Target: UPF0310 protein CDO73_17965, from Bacillales

Target sequence: MLPGTRYWMGVVSADHADRAISQGIAQTCHGKAYPLSRMKAGDWLIYYSPRAERNGGSPVQAFTAIGQALDDRVYRHAMSETFVPHRRDMRYLPAKPVRIAGLLEQLSFTRGRRSWGQAFRFGQFEIEPDDFRLIAGLMLEDVGEDGFEQDAALCERQLEFEW

Starting binder, the first working design: SAEADVRRAKALYRRIIKELERLRALRAASRGGGGSPEIRAEKKAILKEIRELRKLAKRLAKAFRGDPKKRAKLKNLRLDLRLMEPTVEI

Every structure and every binding outcome below is computed; none has been measured in an experiment.

### Design 1: K10H

Problem: K10, on the binder's helix 1, lies against the target's W163. In what direction, if any, would K10H move predicted binding to the target?

Solution: No direction; it is predicted to stay put, and the working design is kept. H10 rests on the target's F161 instead of W163, while the binder's K70 now reaches W163. Both target residues are aromatic, so one contact probably makes up for the other.

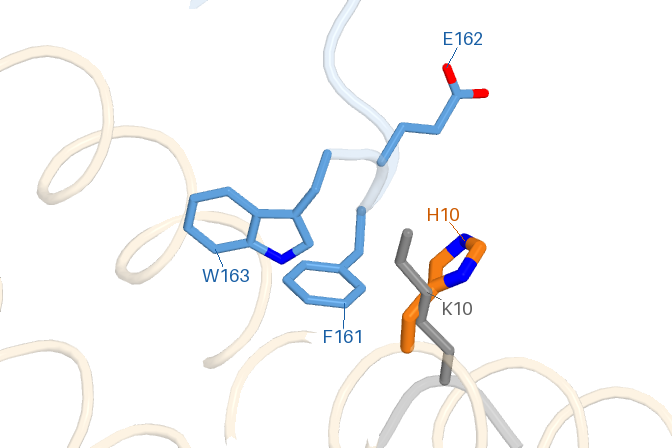
Close-up of K10H, with the old side chain in gray, the new one in orange and the target's F161, E162 and W163 in blue. Each close-up shows one of several predicted models, with close polar atoms joined by dashes; the description keeps to bonds found in a majority of the models.

### Design 2: Y13W

Problem: Y13, on helix 1, has a side-chain hydrogen bond to the backbone of the target's M1 and lies against its F161. Does Y13W leave predicted binding unchanged?

Solution: No, predicted binding goes down, so the working design stays. W13 has no steady contact with the target, the pose shifts, and the binder's R24 loses its contact with the target's L2. Tryptophan is bulkier than tyrosine and probably doesn't fit the same space.

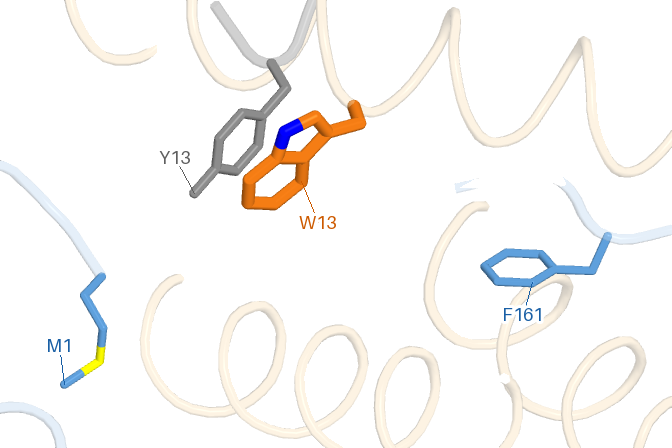
Close-up of Y13W with the target's M1 and F161.

### Design 3: L79E

Problem: L79, on helix 3, sits against the target's R133, A136 and G137. Does L79E make the modelled binder–target association less stable?

Solution: Yes, it is predicted to become far less stable, and the change is dropped. The model no longer places the binder with any confidence, so there are no new contacts to read. Glutamate is charged where leucine is greasy, and it probably can't replace leucine's packing against A136 and G137, even with R133 close by.

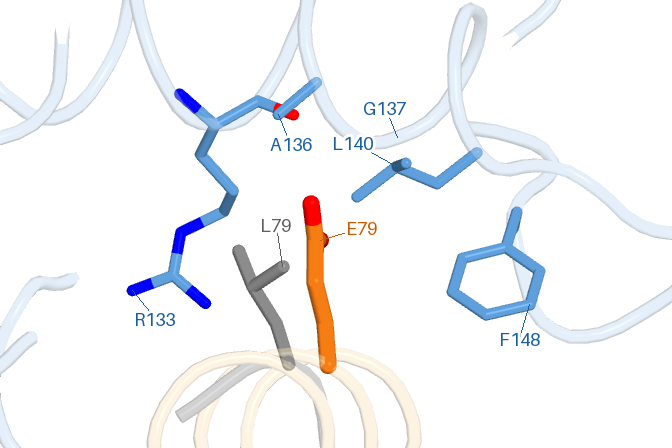
Close-up of L79E with the target's R133, A136, G137, L140 and F148.

### Design 4: I17Y and N76H

Problem: I17, on helix 1, only grazes the target's M1, L2 and P3. N76, on helix 3, has a side-chain hydrogen bond to the backbone of the target's L159. Are I17Y and N76H together tolerated without loss of predicted affinity?

Solution: No, some affinity is predicted to be lost, and the working design stands. Y17 does gain contact with L2 and P3 and a hydrogen bond to M1's backbone. But the binder's Y13 loses its own bond to M1, R24 leaves L2, and H76 has only a faint contact with R133. The new tyrosine may simply displace older contacts; the pair can't show which change costs more.

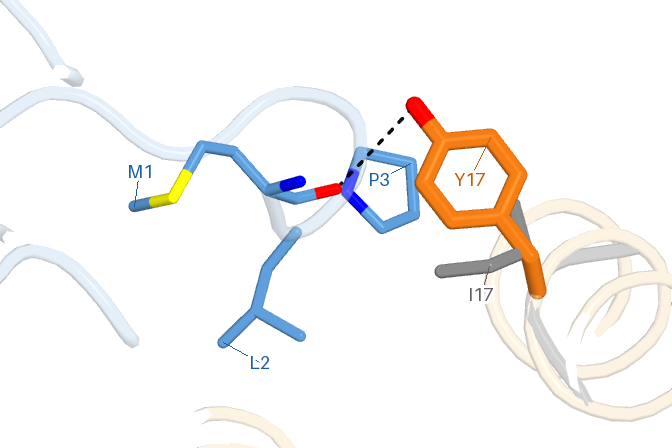
Close-up of I17Y, the old binder laid onto the new pose, with the target's M1, L2 and P3.

### Design 5: I17V and G34P

Problem: I17 again grazes the target's M1, L2 and P3, while G34, in a binder loop, has no steady contact with the target. Could you be kind and say whether, after I17V and G34P, the binder is predicted to attach to the target better than before?

Solution: No, about as before, and the working design is unchanged. V17 still brushes L2 and P3, and P34 touches nothing on the target. Valine is only slightly smaller than isoleucine and just as greasy, which fits the small effect.

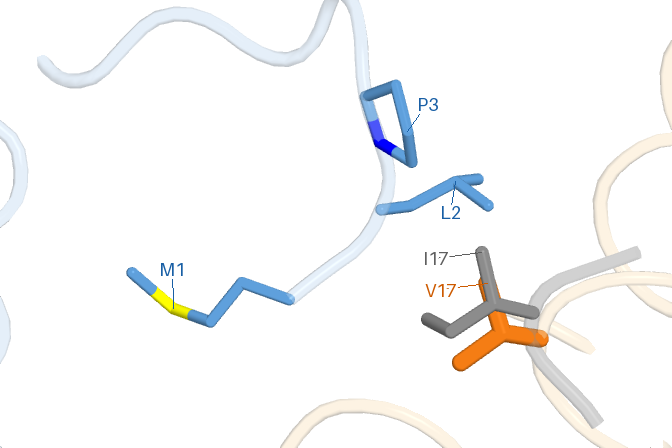
Close-up of I17V with the target's M1, L2 and P3.

### Design 6: K73F and T87S

Problem: K73, on helix 3, lightly touches the target's L159, F161 and E162. T87, near the end of that helix, hydrogen-bonds to the target's Q68. Is the K73F, T87S variant predicted to be worse at binding the target than the working design?

Solution: Yes, it is predicted to be worse, and neither change is kept. F73 spreads over L159, E160, F161 and W163, and S87 keeps its bond to Q68. However, the pose shifts: the binder's Y13 loses M1, R24 loses L2, and P86 loses its backbone bond to R91. The bulky phenylalanine may push the helix out of place, though the pair doesn't prove it.

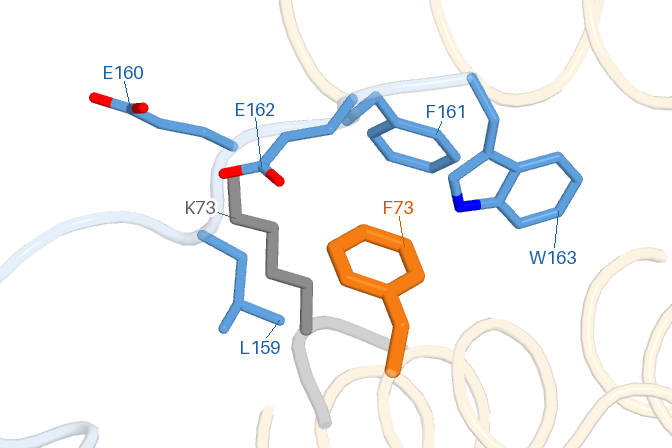
Close-up of K73F with the target's L159, E160, F161, E162 and W163.

### Design 7: Y13E and L83W

Problem: Y13 bonds to the backbone of the target's M1 and lies against F161. L83, on helix 3, sits against the target's W44 and F132. In what direction, if any, would Y13E and L83W together move predicted binding?

Solution: Downward, by a large predicted margin, so the working design remains. E13 has no steady contact. W83 touches M1 and W44 but gives up F132, and the binder's P86 loses both W44 and R91. Glutamate can't supply tyrosine's aromatic surface, which is a likely part of the cost; the share due to L83W is unknown.

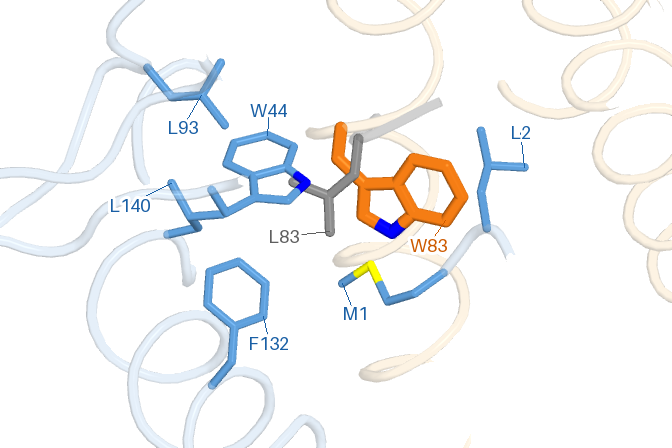
Close-up of L83W with the target's M1, L2, W44, L93, F132 and L140.

### Design 8: E21Y and A72M

Problem: E21, on helix 1, lies against the target's P3, and A72, on helix 3, against its L159. Do E21Y and A72M leave predicted binding unchanged?

Solution: No, predicted binding goes down, and both changes are dropped. Y21 covers L2 as well as P3, but M72 moves from L159 to L154. The pose shifts, the binder's Y13 loses its bond to M1, and K75 loses its salt bridge with E141. Larger side chains may be forcing that shift, but the contacts don't say which one matters.

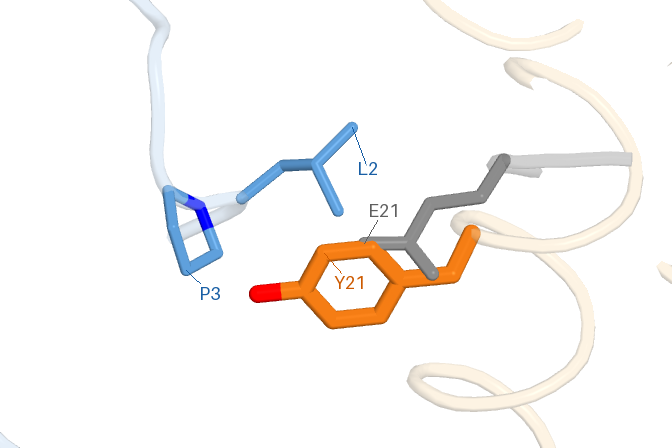
Close-up of E21Y with the target's L2 and P3.

### Design 9: K70M and K75F

Problem: K70, on helix 3, has no steady contact with the target. K75, on the same helix, forms salt bridges with the target's E141 and D151. Do K70M and K75F make the modelled association less stable?

Solution: No, it is predicted to become more stable, and both changes are carried forward. F75 trades the salt bridges for broad contact with G137, V143, G144, E149, Q150 and A153, while M70 only brushes W163. The binder's R82 and P86 each lose a hydrogen bond. The large aromatic surface of F75 probably helps, but M70's share can't be separated.

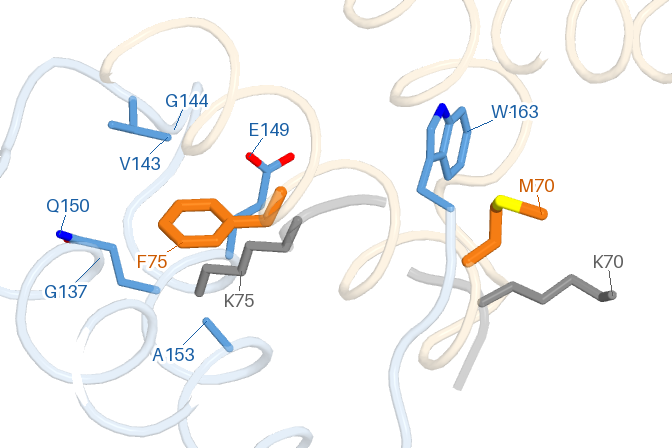
Close-up of K75F and K70M with the target's G137, V143, G144, E149, Q150, A153 and W163.

### Design 10: I90L

Problem: I90, at the binder's end, rests on the target's Q68 and L70. Is I90L tolerated without loss of predicted affinity?

Solution: Yes, tolerated, with predicted affinity unchanged; the working design keeps I90. L90 stays on L70 but leaves Q68. Elsewhere the binder's Y13 loses M1, while R54 gains a salt bridge with D142. Leucine and isoleucine are alike in size and greasiness, which probably explains the small effect.

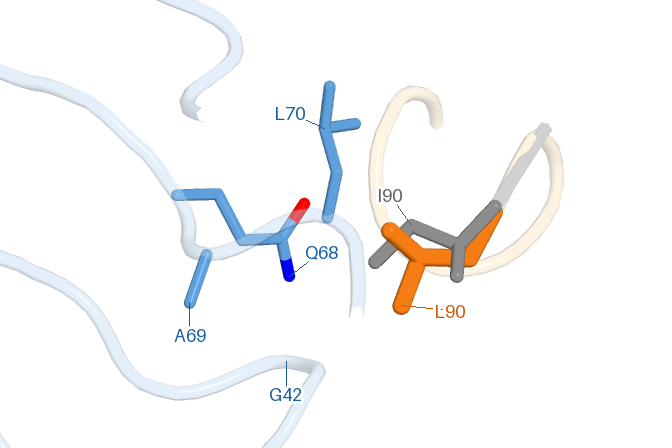
Close-up of I90L with the target's G42, Q68, A69 and L70.

### Design 11: P86S

Problem: P86, near the end of helix 3, lies against the target's W44 and R91. Could you be kind and say whether, after P86S, the binder is predicted to attach to the target better than before?

Solution: Yes, it is predicted to attach better, and P86S joins the working design. S86 stays against W44, its side chain hydrogen-bonds to Q68, and its backbone bonds to R91. Serine's side chain can form hydrogen bonds and proline's can't, which is a likely reason for the gain.

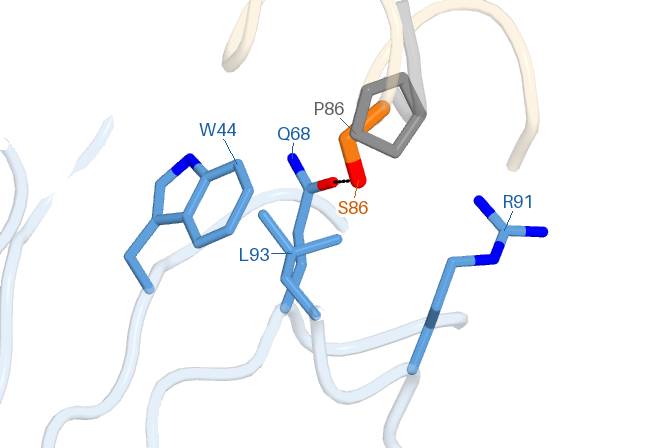
Close-up of P86S with the target's W44, Q68, R91 and L93.

### Design 12: N76S

Problem: N76 now lies against the target's F161. Is the N76S variant predicted to be worse at binding the target than the working design?

Solution: No, it is predicted to be equivalent, and the working design keeps N76. S76 leaves F161 and hydrogen-bonds to R133 through both its side chain and its backbone. The binder's I17 loses L2 and P3, and K73 loses its backbone bond to W163. The gains and losses seem to cancel.

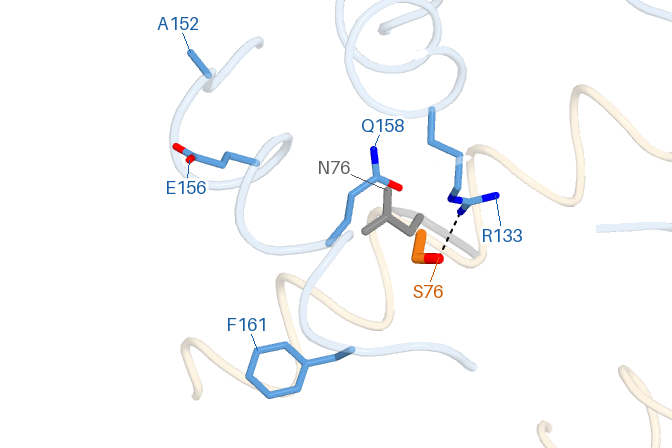
Close-up of N76S with the target's R133, A152, E156, Q158 and F161.

### Design 13: R24Y and L77K

Problem: R24, on helix 1, lies against the target's L2 and has a side-chain hydrogen bond to P3's backbone. L77, on helix 3, sits against the target's W163. In what direction, if any, would R24Y and L77K together move predicted binding?

Solution: Downward, and far, by prediction; neither change is kept. Y24 still reaches L2 but loses the bond to P3, K77 has no steady contact, and the binder settles in a different pose. Charged lysine is probably a poor stand-in for greasy leucine beside W163, though the blame can't be divided.

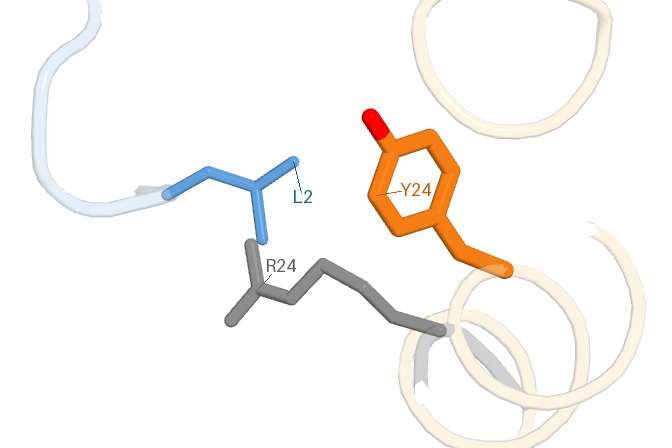
Close-up of R24Y, the old binder laid onto the new pose, with the target's L2.

### Design 14: R14N

Problem: R14, on helix 1, has no steady contact with the target. Does R14N leave predicted binding unchanged?

Solution: Yes, unchanged by prediction, and the working design stays. N14 touches nothing on the target either, which fits the result. The binder's K73 does lose its backbone bond to W163, with no visible penalty.

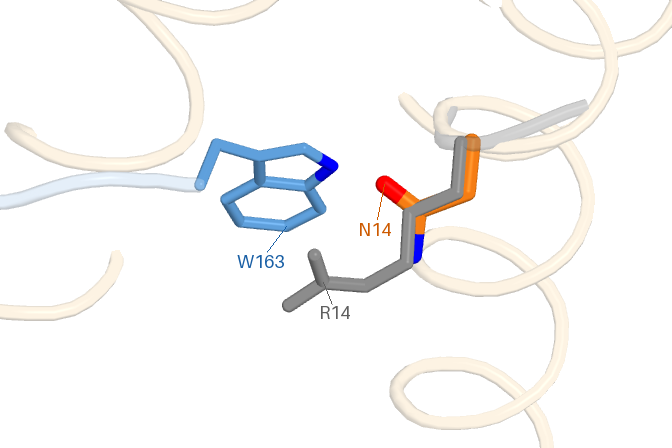
Close-up of R14N with the target's W163.

### Design 15: K73A and R71E

Problem: K73 lies against the target's W163 and bonds to it through its backbone. R71, also on helix 3, has no steady contact. Do K73A and R71E make the modelled association less stable?

Solution: No, its predicted stability is about the same, and the working design is kept. A73 holds the backbone bond and touches both F161 and W163, while E71 stays clear of the target. The backbone bond doesn't depend on lysine's side chain, which may be why alanine serves as well.

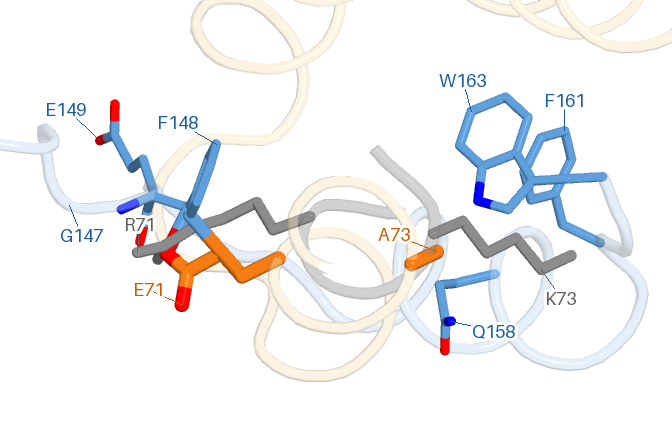
Close-up of K73A and R71E with the target's G147, F148, E149, Q158, F161 and W163.

### The best design

The best design carries K70M, K75F and P86S, and is predicted to bind far better than the starting one.

Final sequence: SAEADVRRAKALYRRIIKELERLRALRAASRGGGGSPEIRAEKKAILKEIRELRKLAKRLAKAFRGDPKMRAKLFNLRLDLRLMESTVEI

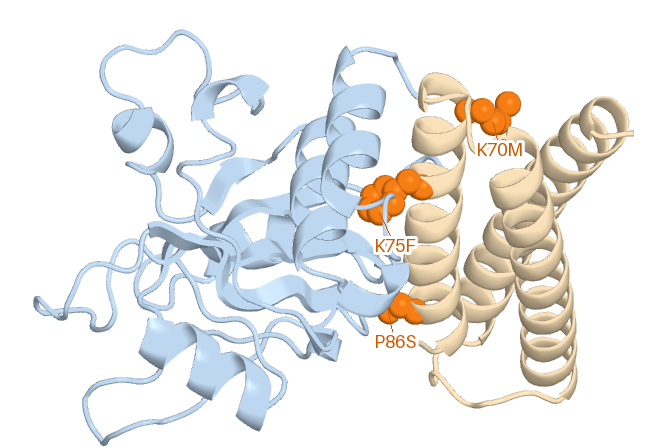
The whole final complex, target in pale blue and binder in pale orange, with the side chains that differ from the start as orange spheres.

### What this target wants from a binder

The predictions favor a binder whose helix 3 carries most of the interface, with helix 1 beside it.

On helix 3, position 79 wants a greasy side chain against R133, A136 and G137; a negative charge there is predicted to be very costly. Position 75 appears to suit a large aromatic near V143 and E149, though K75F is only seen with K70M. Position 86 favors a small polar residue that can bond to Q68 while staying near W44. Leucines at 77 and 83 are worth keeping, against W163 and against W44 and F132, but their replacements were tried only alongside other changes.

On helix 1, tyrosine suits position 13: tryptophan alone is predicted to weaken binding, and glutamate does badly in company. R24 has useful contacts with L2 and P3, though its own weight is untested.

Positions 10, 14 and 90 tolerate the changes tried. So does 76 with serine, while histidine there appears only in a weaker pair. Position 73 accepts alanine, but phenylalanine belongs to a pair that loses ground. Avoid assuming that a bigger side chain or an extra contact helps: several such designs shift the pose and are predicted to bind less well.